# Minibinder variants against CRS2-associated factor 2

The target is the CRM domain of chloroplastic CRS2-associated factor 2 from Oryza sativa subsp. japonica.

Target sequence: EPLTAAEVRDLVKPHISHNRQLNIGRDGLTHNMLEMIHCHWRRQEICKVRCRGVPTVDMKNLCYHLEEKSGGKVIHRVGGVVFLYRGRNYNPRTRPR

Starting binder sequence: GPSAEELEAELQKVETIAIYSKLRIDEYDDGIRESRRNMREGKDGNAGEKLQMYKARKEEEQPVFERKMRRVNELERMIARLKQ

The predicted pose of the binder on its target:
């Protein structure tokens, strides 16, 4: 069930100002980073991801891999900042393999 | 006065600007951290100048970011009042 624009805005706004974010560099998304995503998602619906050194044209591929490997949904992106949503039915006690 | 629709369009624009501003601040913080490390390790003879440059850029950008976030909050209040 897709999020409305208003729901996206409400989910994103609390995460604009803070520095609690996952930093991904040119080495891309590692297994350890997937663990860190789930650590964030235990406490909050959004994992803020900052992508360092990734050209804008490559951000679509990075977002695809983030969704594929984490099971989450990219609901908003501005430049190299991605807001990765855990989903409506996320179970904090269950981890993807 | 402006409509709720006009205010929501402005809100989306200002939020985008705020997020880009925050990204620039984060980049300046990275530059500060890297420059301090290079100075400690005796690397890059220009590290002191780079440190001061990044600090100055952050100092200039921080109030811009804060102003944009205040505008976001103001727009949200205005929209809420129109929807009472």
């Amino acid at each position: 069930e897709p999020l409305t624009a208003a729901e996206v805005r409400d989910l994103v706004k609390p995460h604009i100002s803070h520095n609690r974010q996952l930093n991904i560099g040119r080495d891309g998304l590692t297994h350890n980073m997937l663990e860190m995503i789930h650590c964030h998602w235990r406490r909050q619906e959004i994992c803020k991801v900052r992508c360092r050194g990734v050209p804008t044209v490559d951000m679509k591929n990075l977002c695809y891999h983030l969704e594929e490997k984490s099971g989450g949904k990219v609901i908003h992106r501005v430049g190299g900042v991605v807001f990765l949503y855990r989903g409506r039915n996320y179970n904090p006690r269950t981890r993807p393999r | 006065g402006p409509s709720a629709e006009e205010l929501e369009a402005e809100l989306q624009k200002v939020e985008t600007i705020a997020i880009y501003s925050k990204l620039r601040i984060d980049e300046y913080d990275d530059g500060i951290r890297e420059s301090r490390r290079n100075m400690r390790e005796g690397k890059d003879g220009n590290a002191g100048e780079k440190l001061q440059m990044y600090k100055a850029r952050k100092e200039e950008e921080q109030p811009v970011f804060e102003r944009k976030m205040r505008r976001v909050n103001e727009l949200e209040r205005m929209i809420a009042r129109l929807k009472q």

All structures and binding effects here are model predictions, and experiments might show something different.

1. Lys22 to Tyr, Val72 to Tyr and Asn73 to Trp. Lys22 touches target Ser17 and hydrogen-bonds to Asn19; the other two contact target Lys13. The predicted call: probably worse. The binder sits differently, with Tyr22 against target His76 and Val78 and both other rings at target Gly79. The original arrangement may not accommodate all three bulky groups.

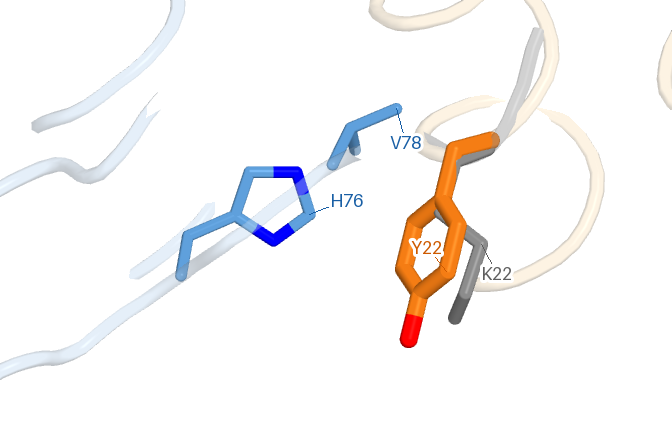
Lys22 to Tyr near target His76 and Val78, with the parent overlaid on the new pose (old side chain gray, new orange, target residues blue). In every panel, a dashed line is a polar contact in that particular model; the text goes by what most predictions agree on, which may be fewer bonds.

2. Glu76 to Arg replaces a residue that lies against target Lys13 and forms a salt bridge with it: a far worse binder in prediction. No reliable bound arrangement emerges. The charge reversal plausibly turns attraction to that lysine into repulsion.

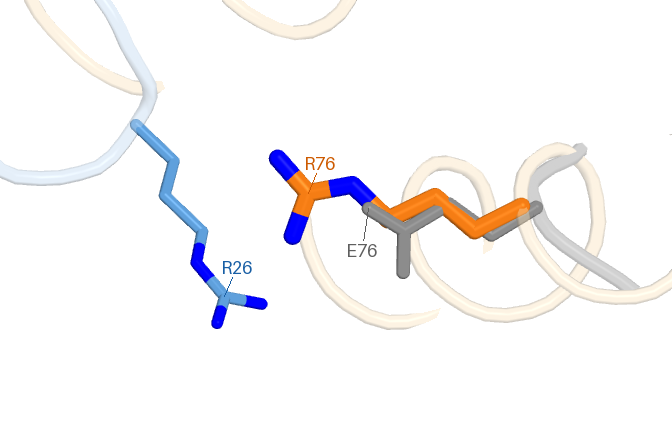
Glu76 to Arg with target Arg26, the parent overlaid on the new pose.

3. Tyr20 to Ala removes a ring resting on target Val78 and Gly79. Versus the parent sequence, this variant is predicted to bind about equally well. The pose changes and Ala20 makes no lasting contact, suggesting that the ring is dispensable.

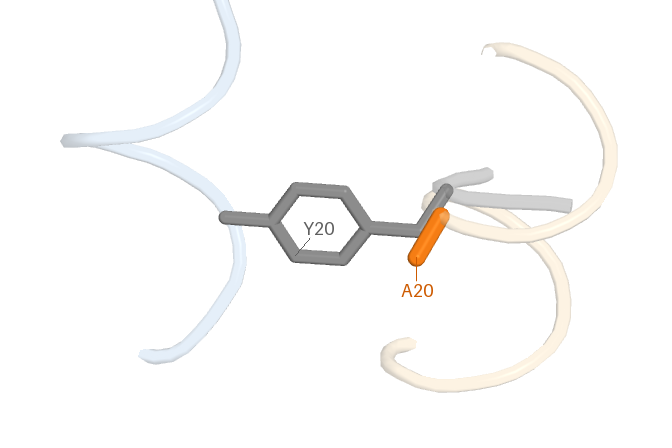
Tyr20 to Ala, the parent overlaid on the new pose, with no target residue nearby.

4. Val72 to Met lengthens a side chain touching target Lys13. The edit renders the binder more potent in predicted binding and is carried forward. Met72 reaches both Lys13 and Ile16 of the target, probably because its flexible nonpolar chain covers more of that helix. Elsewhere, binder Glu15 gains a hydrogen bond to target His76, and binder Ile19 meets target Val81.

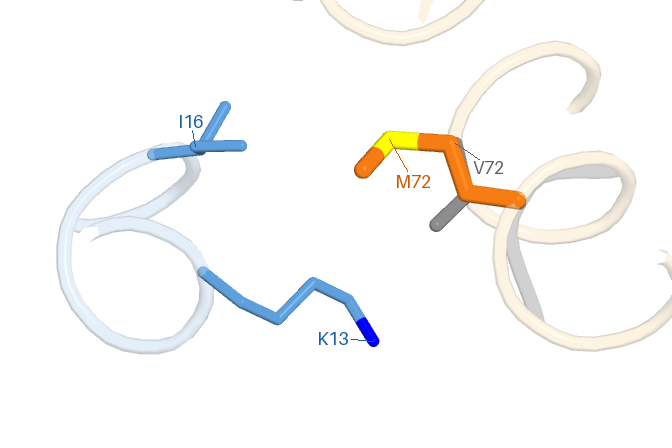
Val72 to Met beside target Lys13 and Ile16.

5. Ser21 to Ala and Met69 to Phe. Ser21 has no stable contact, while Met69 leans on target Ile16. The predicted call: far worse. Ala21 stays unengaged and Phe69 touches target Lys13, Ile16 and Ser17, but binder Glu8 and Leu11 lose target Arg9. The rigid ring may shift the binder, though neither edit is tested alone.

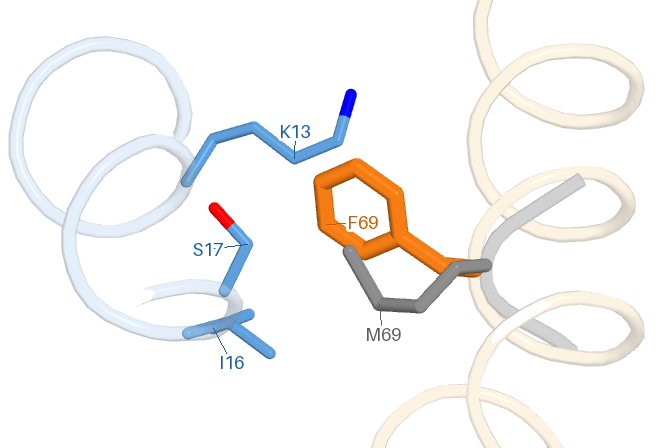
Met69 to Phe beside target Lys13, Ile16 and Ser17.

6. Glu27 to Asn and Glu49 to Ala replace an acid grazing target Arg50 and one without a partner: a slightly better binder in prediction. Both edits are kept. Asn27 hydrogen-bonds to that arginine, while Ala49 makes no lasting contact. The new bond could explain the gain, but the two effects are not separated.

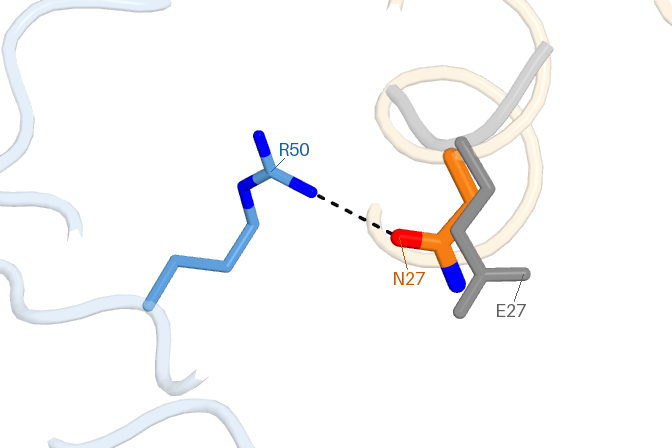
Glu27 to Asn beside target Arg50.

7. Ile19 to Val, Tyr20 to Ala and Glu76 to Asp. Ile19 sits among target Ile16, Val78, Val81 and Phe83, Tyr20 covers target Val78 and Gly79, and Glu76 pairs with target Lys13. Versus the parent sequence, this variant is predicted to be the weaker binder. Val19 keeps the same partners and Ala20 only brushes Val78. Asp76 retains the salt bridge, but neither it nor binder Met72 rests against Lys13. Shortening all three side chains may loosen the fit.

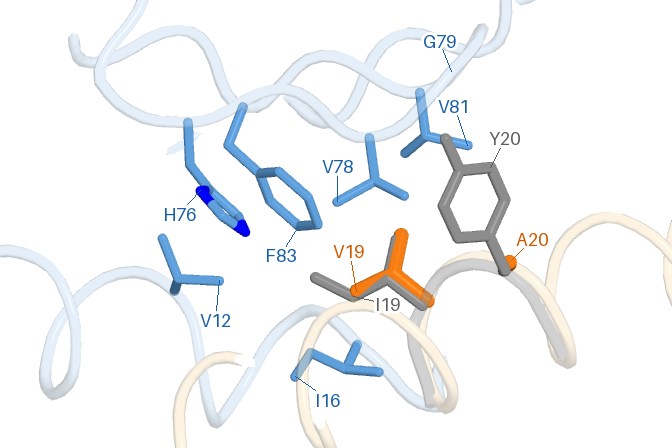
Ile19 to Val and Tyr20 to Ala near target Ile16, Val78, Val81 and Phe83.

8. Leu11 to Tyr, Ile19 to Met and Leu23 to Val. Leu11 touches target Arg9, Ile19 the nonpolar patch around target Val78, and Leu23 target Arg50 and Val81. The edits leave predicted binding about as potent as before. Tyr11 keeps Arg9, Met19 loses target Ile16, and Val23 scarcely reaches its partners. Binder Met72 also loses its contacts, so the contacts do not explain the even result.

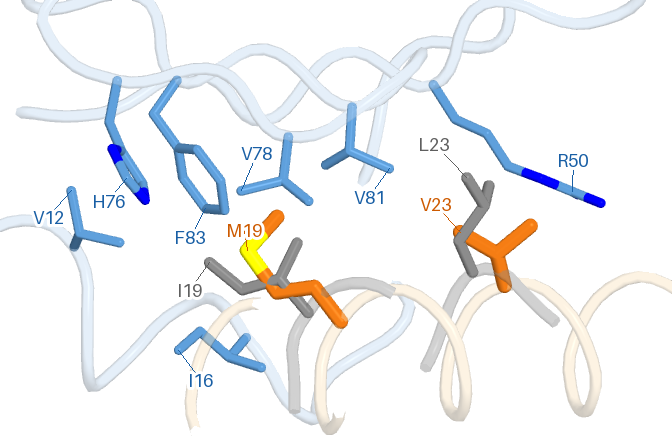
Ile19 to Met and Leu23 to Val near target Ile16, Arg50, Val78 and Val81.

9. Glu5 to Ala, Asp44 to Ser and Glu59 to Ala change residues with no lasting target contact. The predicted call: no real difference. The replacements are equally unengaged, which likely explains the result, although binder Lys22 gains a hydrogen bond to the backbone of target His18.

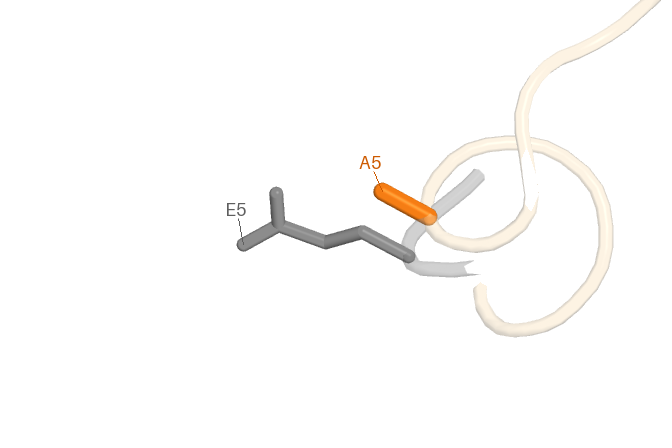
Glu5 to Ala, with no target residue nearby.

10. Tyr20 to Ile, Leu23 to Ala and Asn73 to Lys. Tyr20 touches target Val78 and Gly79, Leu23 touches target Arg50 and Val81, and Asn73 hydrogen-bonds to target Lys13. The computed result: essentially no change in binding. Ile20 keeps Val78, Ala23 just grazes Val81, and Lys73 has no stable partner. The contacts given up appear to matter little.

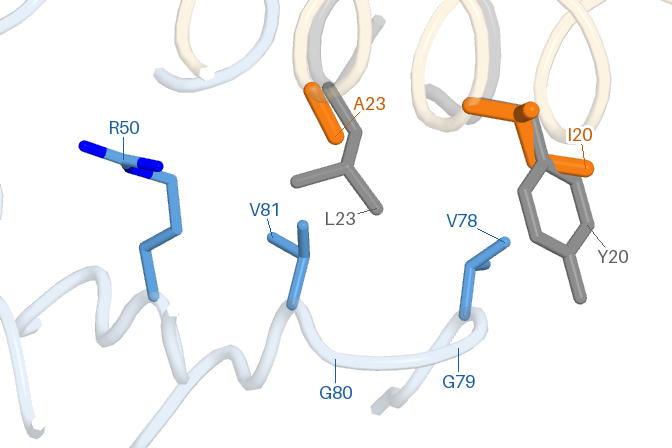
Tyr20 to Ile and Leu23 to Ala near target Arg50, Val78 and Val81.

11. Gln52 to Ala, Met53 to Glu and Asn73 to Lys. Of these, only Asn73 engages the target, at Lys13. Versus the parent sequence, this variant is expected to bind about as well. None of the new residues holds a contact; positions 52 and 53 probably lie outside the interface.

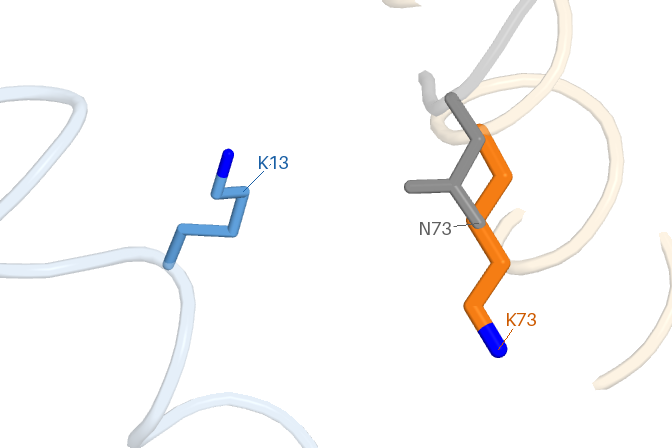
Asn73 to Lys near target Lys13.

12. Asn73 to Lys alone replaces the hydrogen-bond partner of target Lys13. The edit renders predicted binding neither more nor less potent. Lys73 again finds no partner, while binder Glu15 gains contact with target Ile16 and binder Phe65 loses it. The hydrogen bond seems expendable.

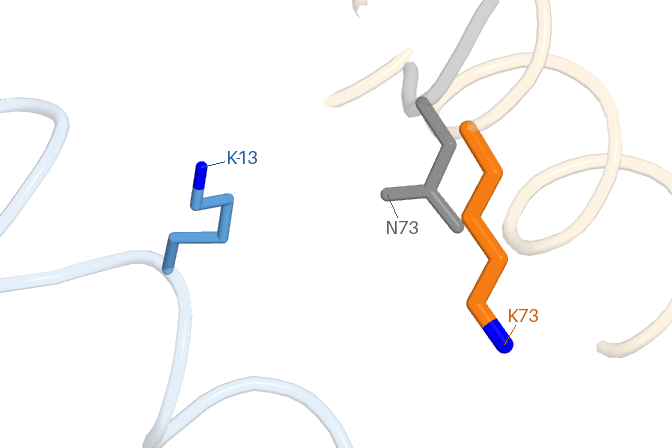
The single edit Asn73 to Lys, with target Lys13.

13. Thr16 to Asn, Tyr20 to Ala and Leu23 to Ala. Thr16 skims target Val78, Tyr20 covers target Val78 and Gly79, and Leu23 meets target Arg50 and Val81. The predicted call: better, and all three edits are carried forward. Asn16 hydrogen-bonds to target His76 and rests on Val78, while the alanines make only glancing contact. Earlier variants with either alanine show no gain, which points to Asn16, but the combination may be what matters.

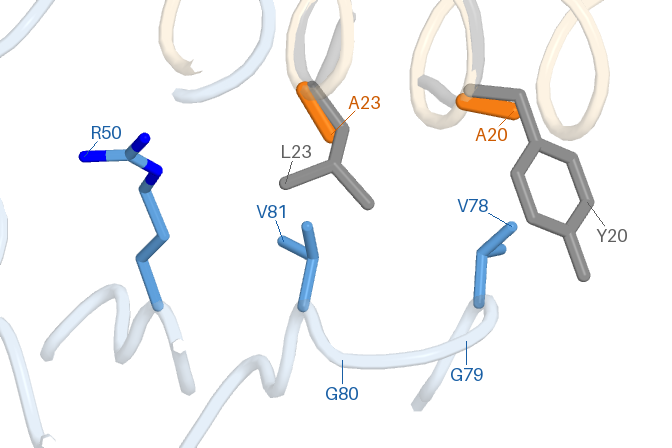
Leu23 to Ala and Tyr20 to Ala near target Arg50, Val78, Gly79 and Val81.

14. Glu15 to Met, Ile19 to Val and Asn27 to Gln. Glu15 touches target Ile16, Ile19 occupies the nonpolar patch, and Asn27 hydrogen-bonds to target Arg50. The modelled result: no appreciable change in binding. Met15 spreads over target Arg9, Val12, Ile16 and His76, Val19 keeps the patch, and Gln27 loses the hydrogen bond. Added packing may offset lost polar contacts.

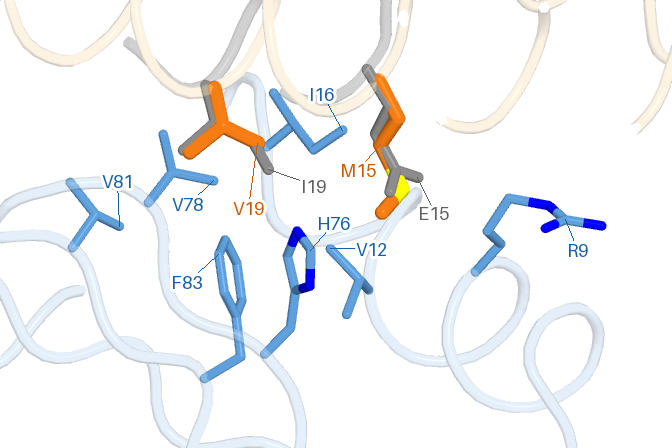
Ile19 to Val and Glu15 to Met near target Arg9, Val12, Ile16, His76 and Val78.

15. Ala18 to Leu enlarges a residue that only brushes target Ile16. Versus the parent sequence, this variant is computed to be the weaker binder. Leu18 still hardly touches that isoleucine, and binder Ile19 and Phe65 both lose it. The extra bulk probably disturbs their packing.

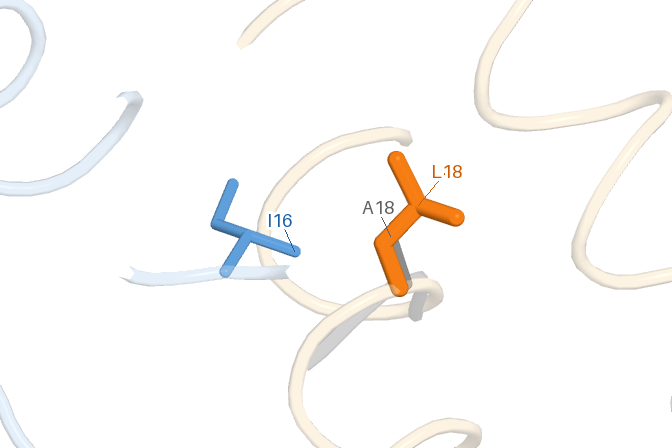
Ala18 to Leu beside target Ile16.

16. Ala4 to Leu and Glu15 to Ile. Ala4 has no stable partner, and Glu15 lies against target Ile16. The edits leave predicted binding potency about the same. Leu4 remains unengaged and Ile15 touches target Arg9 instead, apparently an even trade.

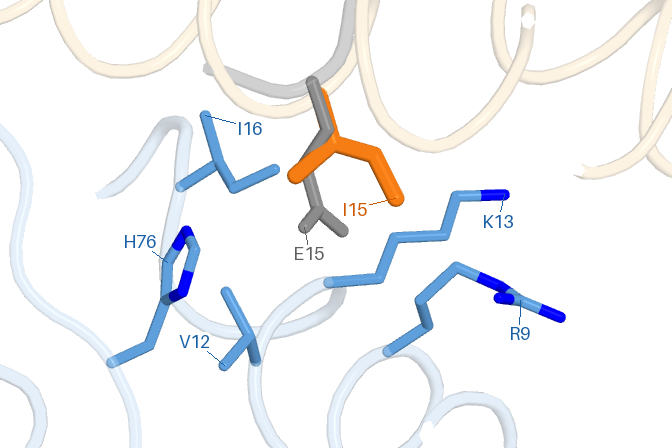
Glu15 to Ile near target Arg9, Val12, Lys13, Ile16 and His76.

The best design is variant 13, predicted to bind far better than the start, with a confidently modelled interface. It carries Thr16 to Asn, Tyr20 to Ala, Leu23 to Ala, Glu27 to Asn, Glu49 to Ala and Val72 to Met.

Final sequence: GPSAEELEAELQKVENIAIASKARIDNYDDGIRESRRNMREGKDGNAGAKLQMYKARKEEEQPVFERKMRRMNELERMIARLKQ

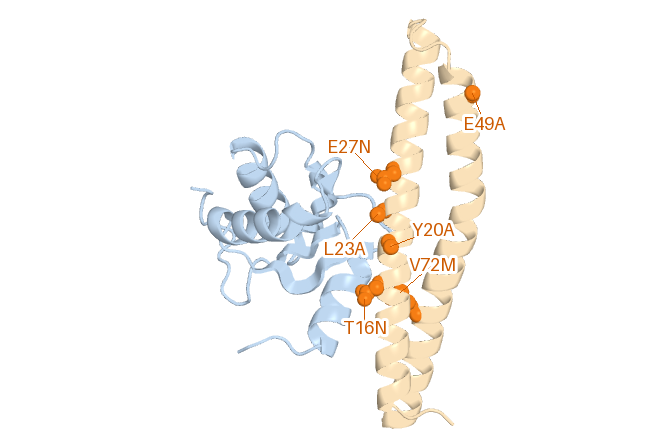
The final complex, with the target pale blue, the binder pale orange and side chains that differ from the start as orange spheres.

The predictions favor a nonpolar center around target Ile16, formed by binder Ile19, Phe65, Met69 and a long, flexible Met72, with Ile19 also covering target Val78, Val81 and Phe83. Around it, the favored design sets acids against the target's basic residues: Glu8 at Arg9, Asp30 at Arg50 and Arg52, and Glu76 at Lys13. Asparagines at binder positions 16 and 27 add hydrogen bonds to target His76 and Arg50, though each is favored only as part of a combined edit. Binder positions 15, 20, 23 and 73 tolerate change, and alanine suffices at 20 and 23. The predictions disfavor a positive charge at 76 and extra bulk at 18, and, less certainly because the edits are grouped, phenylalanine at 69 or aromatic rings together at 22, 72 and 73.